The site on this target, a thioesterase domain-containing protein, poses a mixed chemical problem. Aromatic and other nonpolar side chains lie beside exposed backbone groups and charged residues, so a binder has to cover greasy surface while accommodating the polar groups around it.

Target sequence: MEALANGMAIVLQRRVDFPMIDLAQVVYYPEYFDLAHRFFEESWEQICGIAYPVITQQMHLGFPAVHTSSDHLAPLRYGDIVHCKLWIESVGSSSIVWKYEFRNQDELLCWTARVVTVCVNMQTFEKQDLPDDIADALRKCTED

The starting design is a 72-residue minibinder with two helices joined by an acidic loop: SNEEKYEEFKDEMYREFNREMFLLPHYRQMLFGEEEESEDEDDEDVQELLQEQKEMQKVMMAVIEAYKKALQ

Predicted structure:
């Protein structure tokens, strides 16, 4: 995929370190979604200027995942630099579809994922519409 | 201070819950061996996951409240 047309993908990175690997020195399978979660939380500040702990604790907005899928294309190994490309596929009234690509330092595509989250009120845990300012910020990170 | 201990504990509990909210669908796939059978979202499936996460939140809030009482 070329660069998103009128959208902005969020690019983040982390080094693969020893606690993430198994005996074969590749990233342990369950660690991929743990990385995705860390990038998800970091992305909120870049998307809307508000850290995720503030969003959940002070603004009372939560974004539970209700669907996940992934493809493992190549291993990530000890010492690799994971380059995460994170963007929004679509923004509904309360739902958000998140897309992930993890590449290593040689630009090899290693892992992809799709995550659907739903906006909830953290005080009642009931589904609600995305606030307009948050929805607008998310739409700036969509394809095209 | 007890106020600082409470705020640190509450923050840690929210961080753990926020992580669990994100990971629950993946954990269910791992534990039950379910493959994705449909790309279409089913309202019943979404409501079931949200209800489970709501119950997890209730547990978190109860633990936070218990800690607050223990500090007093």
């Amino acid at each position: 995929m070329e660069a998103l047309a009128n959208g902005m993908a969020i690019v983040l990175q982390r080094r693969v370190d020893f606690p993430m690997i198994d005996l074969a020195q590749v990233v342990y399978y369950p660690e991929y979604f743990d990385l995705a979660h860390r990038f998800f939380e970091e992305s909120w500040e870049q998307i809307c200027g508000i850290a995720y702990p503030v969003i959940t604790q002070q603004m009372h907005l939560g974004f539970p995942a209700v669907h996940t899928s992934s493809d493992h294309l190549a291993p990530l190994r000890y010492g690799d630099i994971v380059h995460c490309k994170l963007w929004i596929e679509s923004v509904g009234s309360s739902s958000i579809v998140w897309k992930y690509e993890f590449r290593n330092q040689d630009e090899l595509l290693c892992w992809t994922a799709r995550v659907v989250t739903v906006c909830v009120n953290m005080q009642t845990f009931e589904k609600q519409d995305l606030p307009d300012d948050i929805a607008d910020a998310l739409r700036k990170c969509t394809e095209d | 201070s007890n106020e600082e201990k409470y705020e640190e504990f509450k923050d840690e509990m929210y961080r753990e819950f926020n992580r669990e909210m994100f990971l629950l669908p993946h954990y269910r796939q791992m534990l039950f061996g379910e493959e994705e059978e449909s790309e279409d979202e089913d309202d019943e499936d979404v409501q079931e996951l949200l209800q489970e996460q709501k119950e997890m939140q209730k547990v978190m809030m109860a633990v936070i409240e218990a800690y607050k009482k223990a500090l007093q």

All structures and effects on binding described here are computed, not measured. Each mutant is made from the baseline, the best design so far, and compared with it. Mutations always refer to the binder.

## Mutant 1: position 39

In which direction, if any, does p.Glu39Asp move binding?

Prediction: No real change. In the binder's loop, Glu39 only grazes target Arg114. Aspartate keeps the charge but is one methylene shorter and makes no lasting contact, so there was apparently little to lose. The starting design remains the baseline.

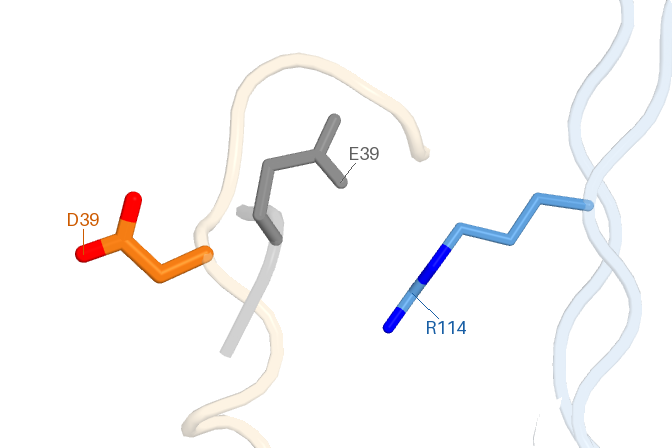
Close-up of p.Glu39Asp near target Arg114, with the old side chain in gray, the new one in orange and the target in blue. In every panel, a dashed line is a polar contact in that particular model; the text goes by what most predictions agree on, which may be fewer bonds.

## Mutant 2: positions 17 and 53

Is p.Phe17Lys + p.Gln53Leu bad news for binding?

Prediction: Yes, very bad news. Phe17, in helix 1, lies against target Met122 and Phe125. Gln53, in helix 2, also meets Phe125 and hydrogen-bonds to the backbone of target Ala65. The mutant cannot be placed reliably on the target. Putting a charge on a greasy patch or removing the hydrogen bond could each contribute.

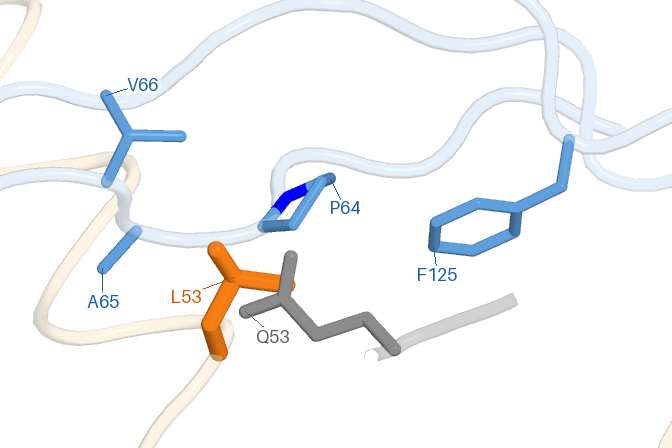
The p.Gln53Leu mutation overlaid on the baseline pose, beside target Pro64, Ala65, Val66 and Phe125.

## Mutant 3: positions 18 and 21

Does p.Asn18Tyr + p.Met21Ile bind less well than the baseline?

Prediction: No, about as well. Binder Asn18 touches target Tyr52 and Thr56, hydrogen-bonding to the latter. Tyrosine gives up that bond but keeps the packing and reaches target Met122. At binder position 21, isoleucine loses Met122 while retaining target Pro64, Phe125 and a backbone hydrogen bond with Ala65.

Elsewhere, binder Asp11 and Tyr14 both lose target Gln57, and Tyr14 also loses Met122. The new ring may offset these losses. Neither mutation is kept.

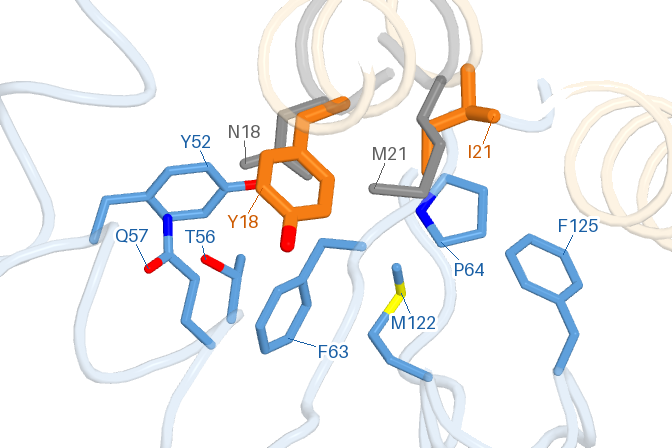
Close-up of p.Asn18Tyr + p.Met21Ile with target Tyr52, Thr56, Pro64, Met122 and Phe125.

## Mutant 4: positions 11 and 19

Does p.Asp11Gly + p.Arg19Trp help, hurt or make no difference?

Prediction: It hurts badly. Binder Asp11 hydrogen-bonds to target Gln57, while binder Arg19 forms a salt bridge with target Asp34 and rests on His37. No convincing complex emerges for the mutant. Tryptophan cannot replace the charge pair, and glycine tends to loosen a helix, but their effects cannot be separated here.

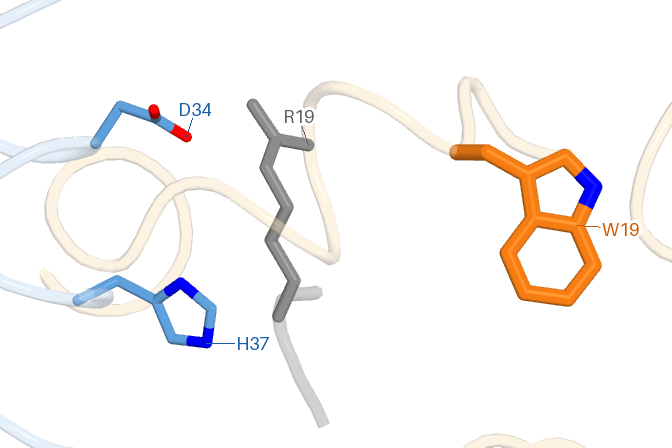
The p.Arg19Trp mutation overlaid on the baseline pose, near target Asp34 and His37.

## Mutant 5: position 46

Which way, if any, does binding shift with p.Val46Ala?

Prediction: Upward; binding improves. Both valine and alanine at this helix 2 position sit against target Val66, so the contacts do not explain the gain. Alanine favors helices more than β-branched valine does, and may steady the helix or fit more easily. This mutant becomes the baseline.

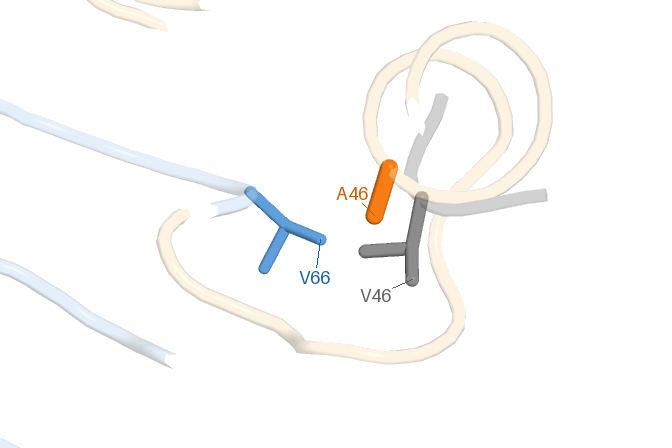
Close-up of p.Val46Ala beside target Val66.

## Mutant 6: positions 22 and 54

Does p.Phe22Tyr + p.Lys54Pro spell bad news for binding?

Prediction: Yes, the loss is large. Binder Phe22 nestles among target Ala36, His37, Phe40 and Val115. Binder Lys54 lies along target Phe125 and pairs with Glu126. The mutant's placement is uncertain. A hydroxyl may be unwelcome in that largely nonpolar pocket, while proline removes the charge and probably disrupts helix 2.

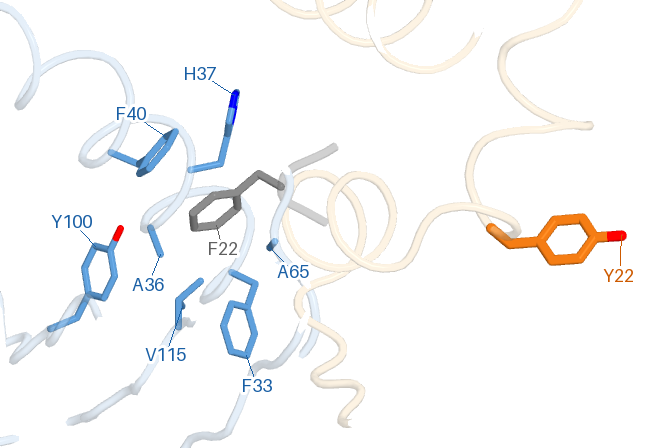
The p.Phe22Tyr mutation overlaid on the baseline pose, among target Ala36, His37, Phe40 and Val115.

## Mutant 7: positions 18 and 26

Is binding weaker with p.Asn18Gly + p.His26Leu?

Prediction: Yes, far weaker. In helix 1, Asn18 contacts target Tyr52 and Thr56, and His26 meets target Tyr29 and Phe33. The mutant has no dependable binding geometry. Tyrosine at position 18 is tolerated in mutant 3, so any cost of glycine more likely reflects lost packing or helix stability than the missing hydrogen bond. Leucine may also suit the target's rings poorly.

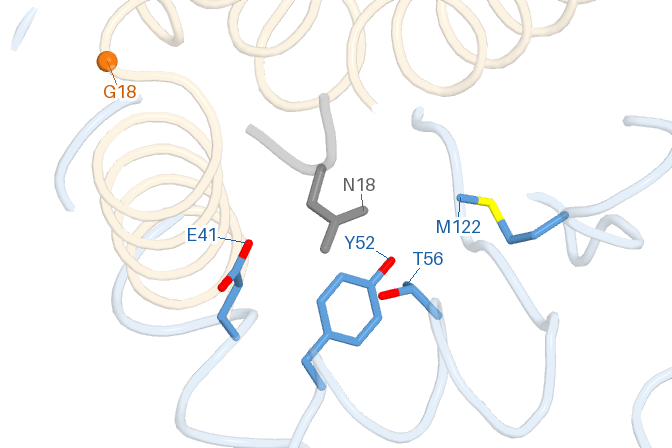
The p.Asn18Gly mutation overlaid on the baseline pose, near target Tyr52, Thr56 and Met122.

## Mutant 8: positions 42 and 54

How does p.Asp42Asn + p.Lys54Leu rate: helpful, harmful or neutral?

Prediction: Very harmful. Asp42, in the binder's loop, forms a salt bridge with target Lys127, which asparagine merely brushes. Binder Leu54 preserves lysine's packing against target Phe125 but cannot pair with Glu126. Although binder Gln53 gains contact with target Pro64, the loss of one or both charge pairs probably dominates.

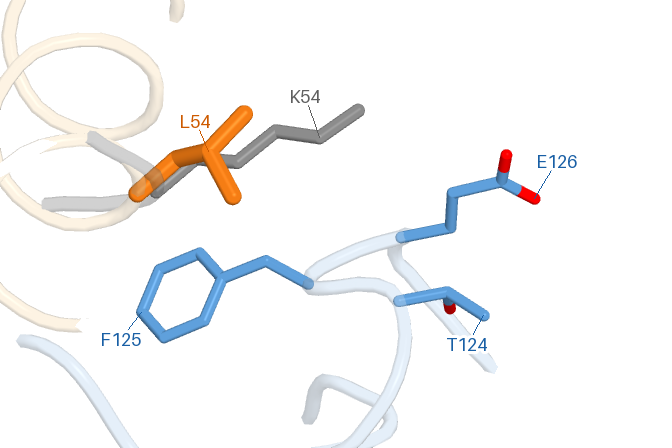
Close-up of p.Lys54Leu with target Thr124, Phe125 and Glu126.

## Mutant 9: positions 11 and 22

In which direction, if any, does p.Asp11Glu + p.Phe22Trp take binding?

Prediction: Downward; binding deteriorates. Binder Glu11 loses aspartate's hydrogen bond to target Gln57. Binder Trp22 keeps phenylalanine's partners and adds target Phe33, Ala65 and Tyr100, while binder Met21, Gln29 and Gln53 also gain contacts. More contact need not mean a better fit: the larger ring may crowd the pocket, though Glu11 could share the blame.

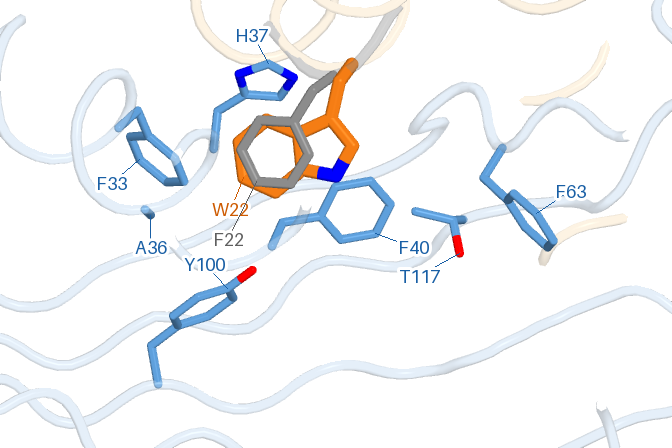
Close-up of p.Phe22Trp among target Phe33, Ala36, His37, Phe40 and Tyr100.

## Mutant 10: positions 22 and 23

Would p.Phe22Gly + p.Leu23His be bad news for the binder?

Prediction: Yes, binding falls sharply. Binder Phe22 fills the pocket by target Phe40, and its neighbor Leu23 covers target Phe33. The mutant finds no clear position on the target. Glycine would leave the pocket empty and histidine would make the adjoining contact more polar, so both are plausible causes.

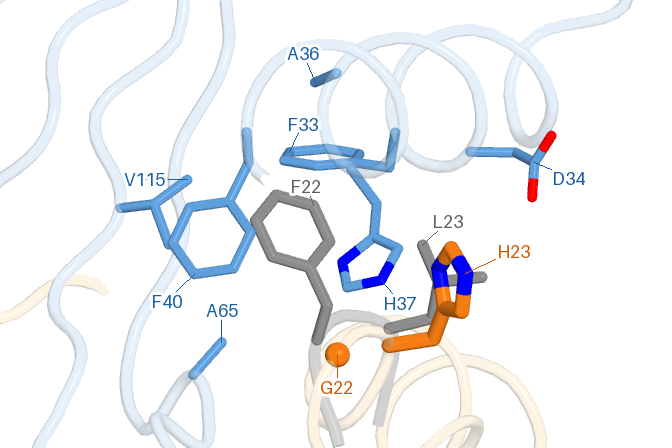
The p.Phe22Gly + p.Leu23His mutations overlaid on the baseline pose, with target Phe33, His37, Phe40 and Val115.

## Mutant 11: positions 29 and 49

Does p.Gln29Glu + p.Leu49Gly bind less well than the baseline?

Prediction: Yes, much less well. Binder Gln29 hydrogen-bonds to the backbone of target Thr68, whereas glutamate only skims target Tyr29 and Thr68, perhaps because its side chain lacks a hydrogen-bond donor. In helix 2, glycine removes the contact of Leu49 with target Val66. Either change could loosen the hold on this target strand.

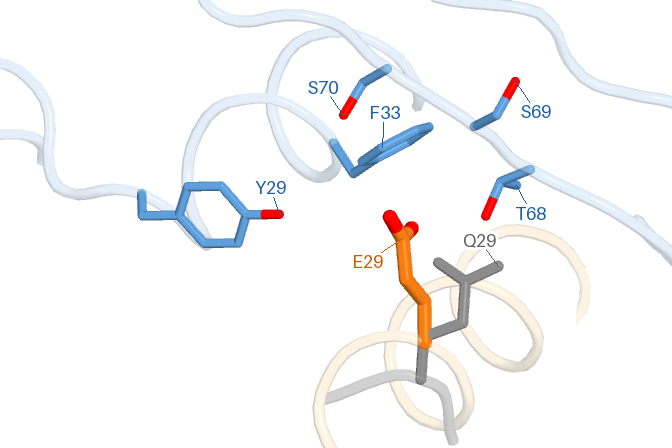
Close-up of p.Gln29Glu near target Tyr29, Phe33 and Thr68.

## Mutant 12: position 22

Does p.Phe22Leu help, hurt or leave binding alone?

Prediction: It hurts greatly. Leucine still reaches target His37 and Phe40 but loses Ala36 and Val115. New links from binder Glu41 to target Ser94 and Lys127 do not compensate. This single mutation indicates that being nonpolar is not enough. Together with the earlier substitutions here, it suggests a pocket matched to phenylalanine's size and plain, flat ring.

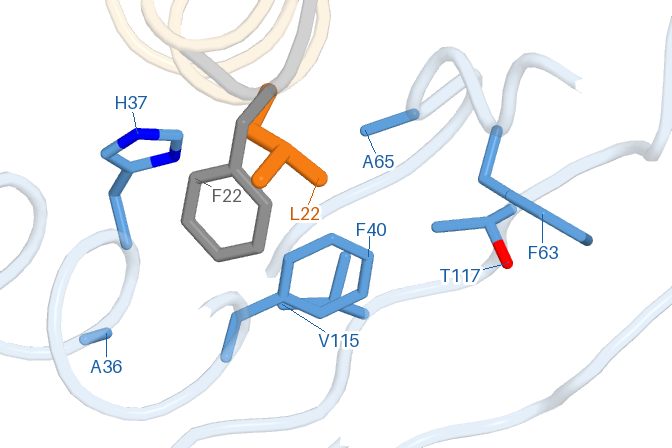
Close-up of p.Phe22Leu among target Ala36, His37, Phe40 and Val115.

## Mutant 13: positions 39 and 57

Which way, if any, does p.Glu39Asp + p.Gln57Asn move binding?

Prediction: Upward; binding improves. In the current baseline, binder Glu39 forms a salt bridge with target Arg114, and aspartate retains it. Binder Asn57, like glutamine, hydrogen-bonds to the backbone of target Met122 and touches Phe125.

The unchanged contacts do not explain the gain, though shorter side chains may lose less freedom on binding. The neutral result of mutant 1 points toward Asn57, but comes from a different baseline. Both mutations join Ala46 in the new baseline.

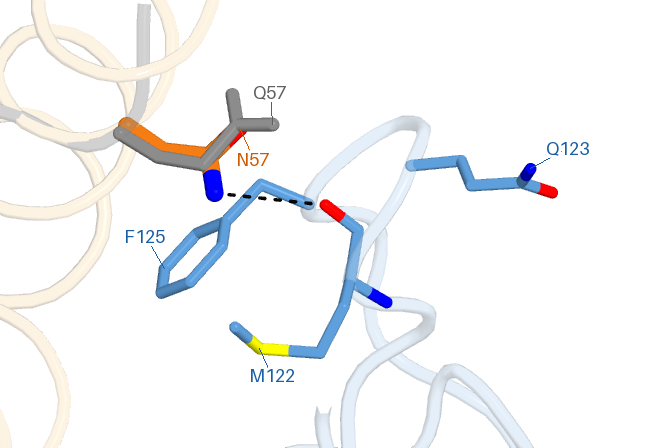
Close-up of p.Gln57Asn with target Met122, Gln123 and Phe125.

## Mutant 14: position 15

Is p.Arg15Lys bad news for binding?

Prediction: Yes, very bad news. Arg15, in helix 1, has no persistent target contact, and lysine preserves its charge. Even so, the mutant cannot be positioned with confidence. The contacts offer no explanation.

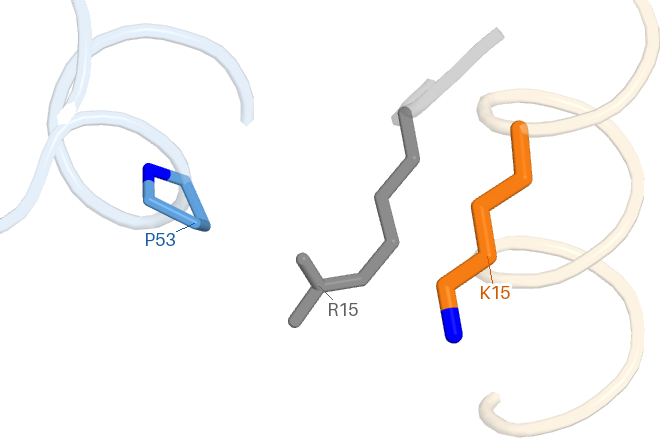
The p.Arg15Lys mutation overlaid on the baseline pose, with target Pro53.

## Mutant 15: positions 21 and 45

Does p.Met21Asn + p.Asp45His hold the target less well?

Prediction: Yes, far less well. Binder Met21 lies among target Pro64, Met122 and Phe125, while Asp45 in helix 2 scarcely reaches target His67. The mutant yields no trustworthy complex. Since isoleucine is tolerated at position 21 in mutant 3, a small polar amide on this greasy patch is a likely cause, although His45 may contribute.

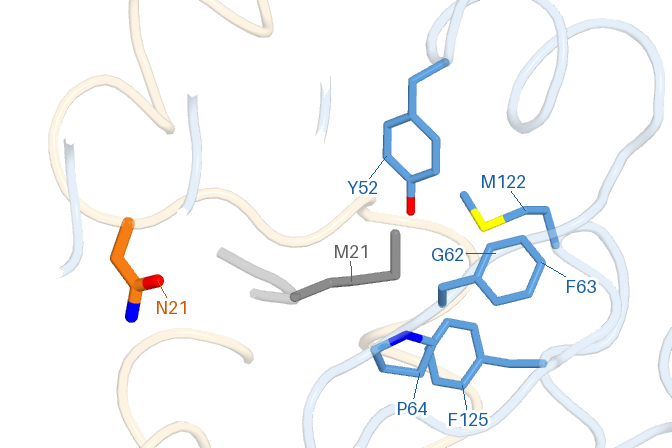
The p.Met21Asn mutation overlaid on the baseline pose, near target Pro64, Met122 and Phe125.

## Mutant 16: positions 29 and 53

How does p.Gln29Lys + p.Gln53Met rate: helpful, harmful or neutral?

Prediction: Roughly neutral. Binder Gln29 now hydrogen-bonds to both the backbone and side chain of target Thr68. Lysine, also a donor, keeps the backbone bond. Binder Met53 gives up the bond to target Ala65 but retains Phe125 and adds Pro64, so packing may substitute for it. The baseline stays as it is.

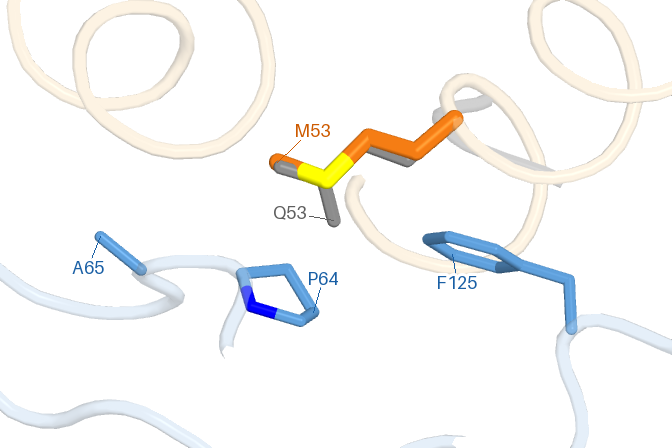
Close-up of p.Gln53Met with target Pro64, Ala65 and Phe125.

## Mutant 17: position 14

In which direction, if any, does binding change with p.Tyr14His?

Prediction: Steeply downward. Tyr14, in helix 1, covers target Thr56, Gln57 and Met122, and with histidine the binder's placement becomes unreliable. The smaller, more polar ring may cover this surface poorly. Mutant 3 loses Tyr14 contacts without penalty, but there the added Tyr18 may compensate.

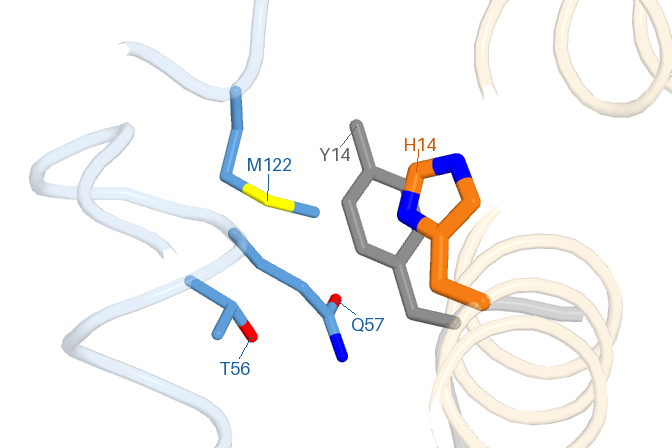
The p.Tyr14His mutation overlaid on the baseline pose, beside target Thr56, Gln57 and Met122.

## Mutant 18: positions 15 and 59

Would p.Arg15Lys + p.Val59Ala be bad news for binding?

Prediction: Yes, the drop is large. Neither Arg15 in helix 1 nor Val59 in helix 2 touches the target consistently, so contacts cannot explain why the complex becomes ill-defined. Mutant 14 suggests that p.Arg15Lys alone is enough, leaving the effect of Ala59 unknown.

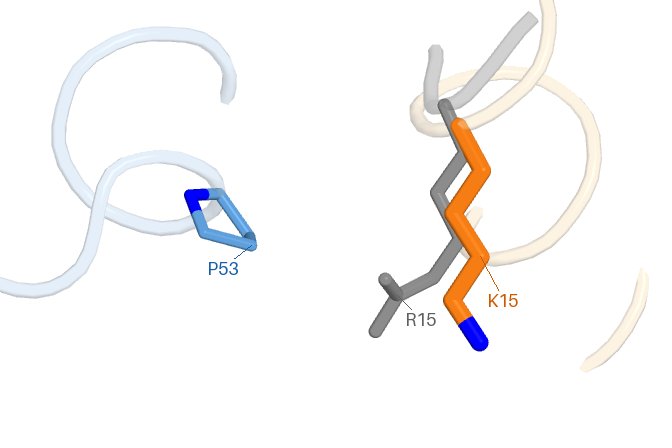
The p.Arg15Lys mutation of this double mutant overlaid on the baseline pose, with target Pro53.

## What the target wants

The best design overall is mutant 13, carrying p.Glu39Asp + p.Val46Ala + p.Gln57Asn. It is predicted to bind far better than the starting design, with a confidently modelled interface.

Final sequence: SNEEKYEEFKDEMYREFNREMFLLPHYRQMLFGEEEESDDEDDEDAQELLQEQKEMNKVMMAVIEAYKKALQ

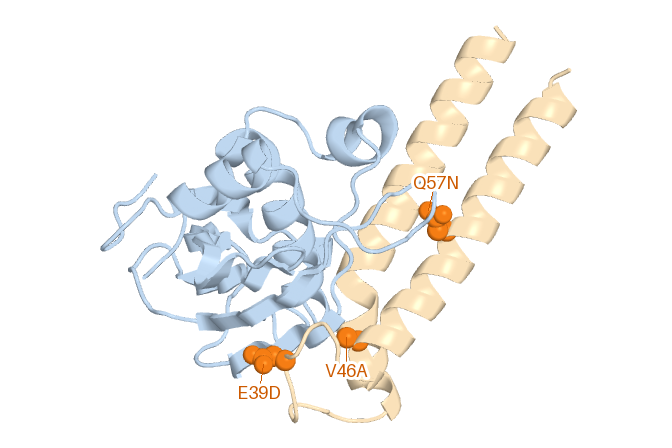
The whole final complex, with the target in pale blue, the binder in pale orange and the side chains of Asp39, Ala46 and Asn57 as orange spheres.

The predictions favor a closely fitted nonpolar core on helix 1. Binder Phe22 occupies the pocket formed by target Ala36, His37, Phe40 and Val115, and binder Tyr14 covers target Thr56, Gln57 and Met122. Single mutations support both choices. Paired mutations suggest keeping binder positions 17 and 21 nonpolar against target Met122 and Phe125, and keeping leucines at 23 and 49 against target Phe33 and Val66, respectively. At binder position 46, alanine is preferred to valine.

Around this core, the favored binder offers polar side chains to the target's backbone: a donor at position 29 for Thr68, and asparagine at 57 for Met122. Binder positions 18 and 53 appear able to trade a hydrogen bond for packing. Binder Arg19, Asp39, Asp42 and Lys54 complement the charges of target Asp34, Arg114, Lys127 and Glu126, respectively.

The predictions argue against resizing the ring at position 22 and against replacing binder Arg15 with lysine, although that sensitivity is unexplained. Less directly, they disfavor polar groups in the core, neutralized salt bridges, and glycine or proline in the contacting helices.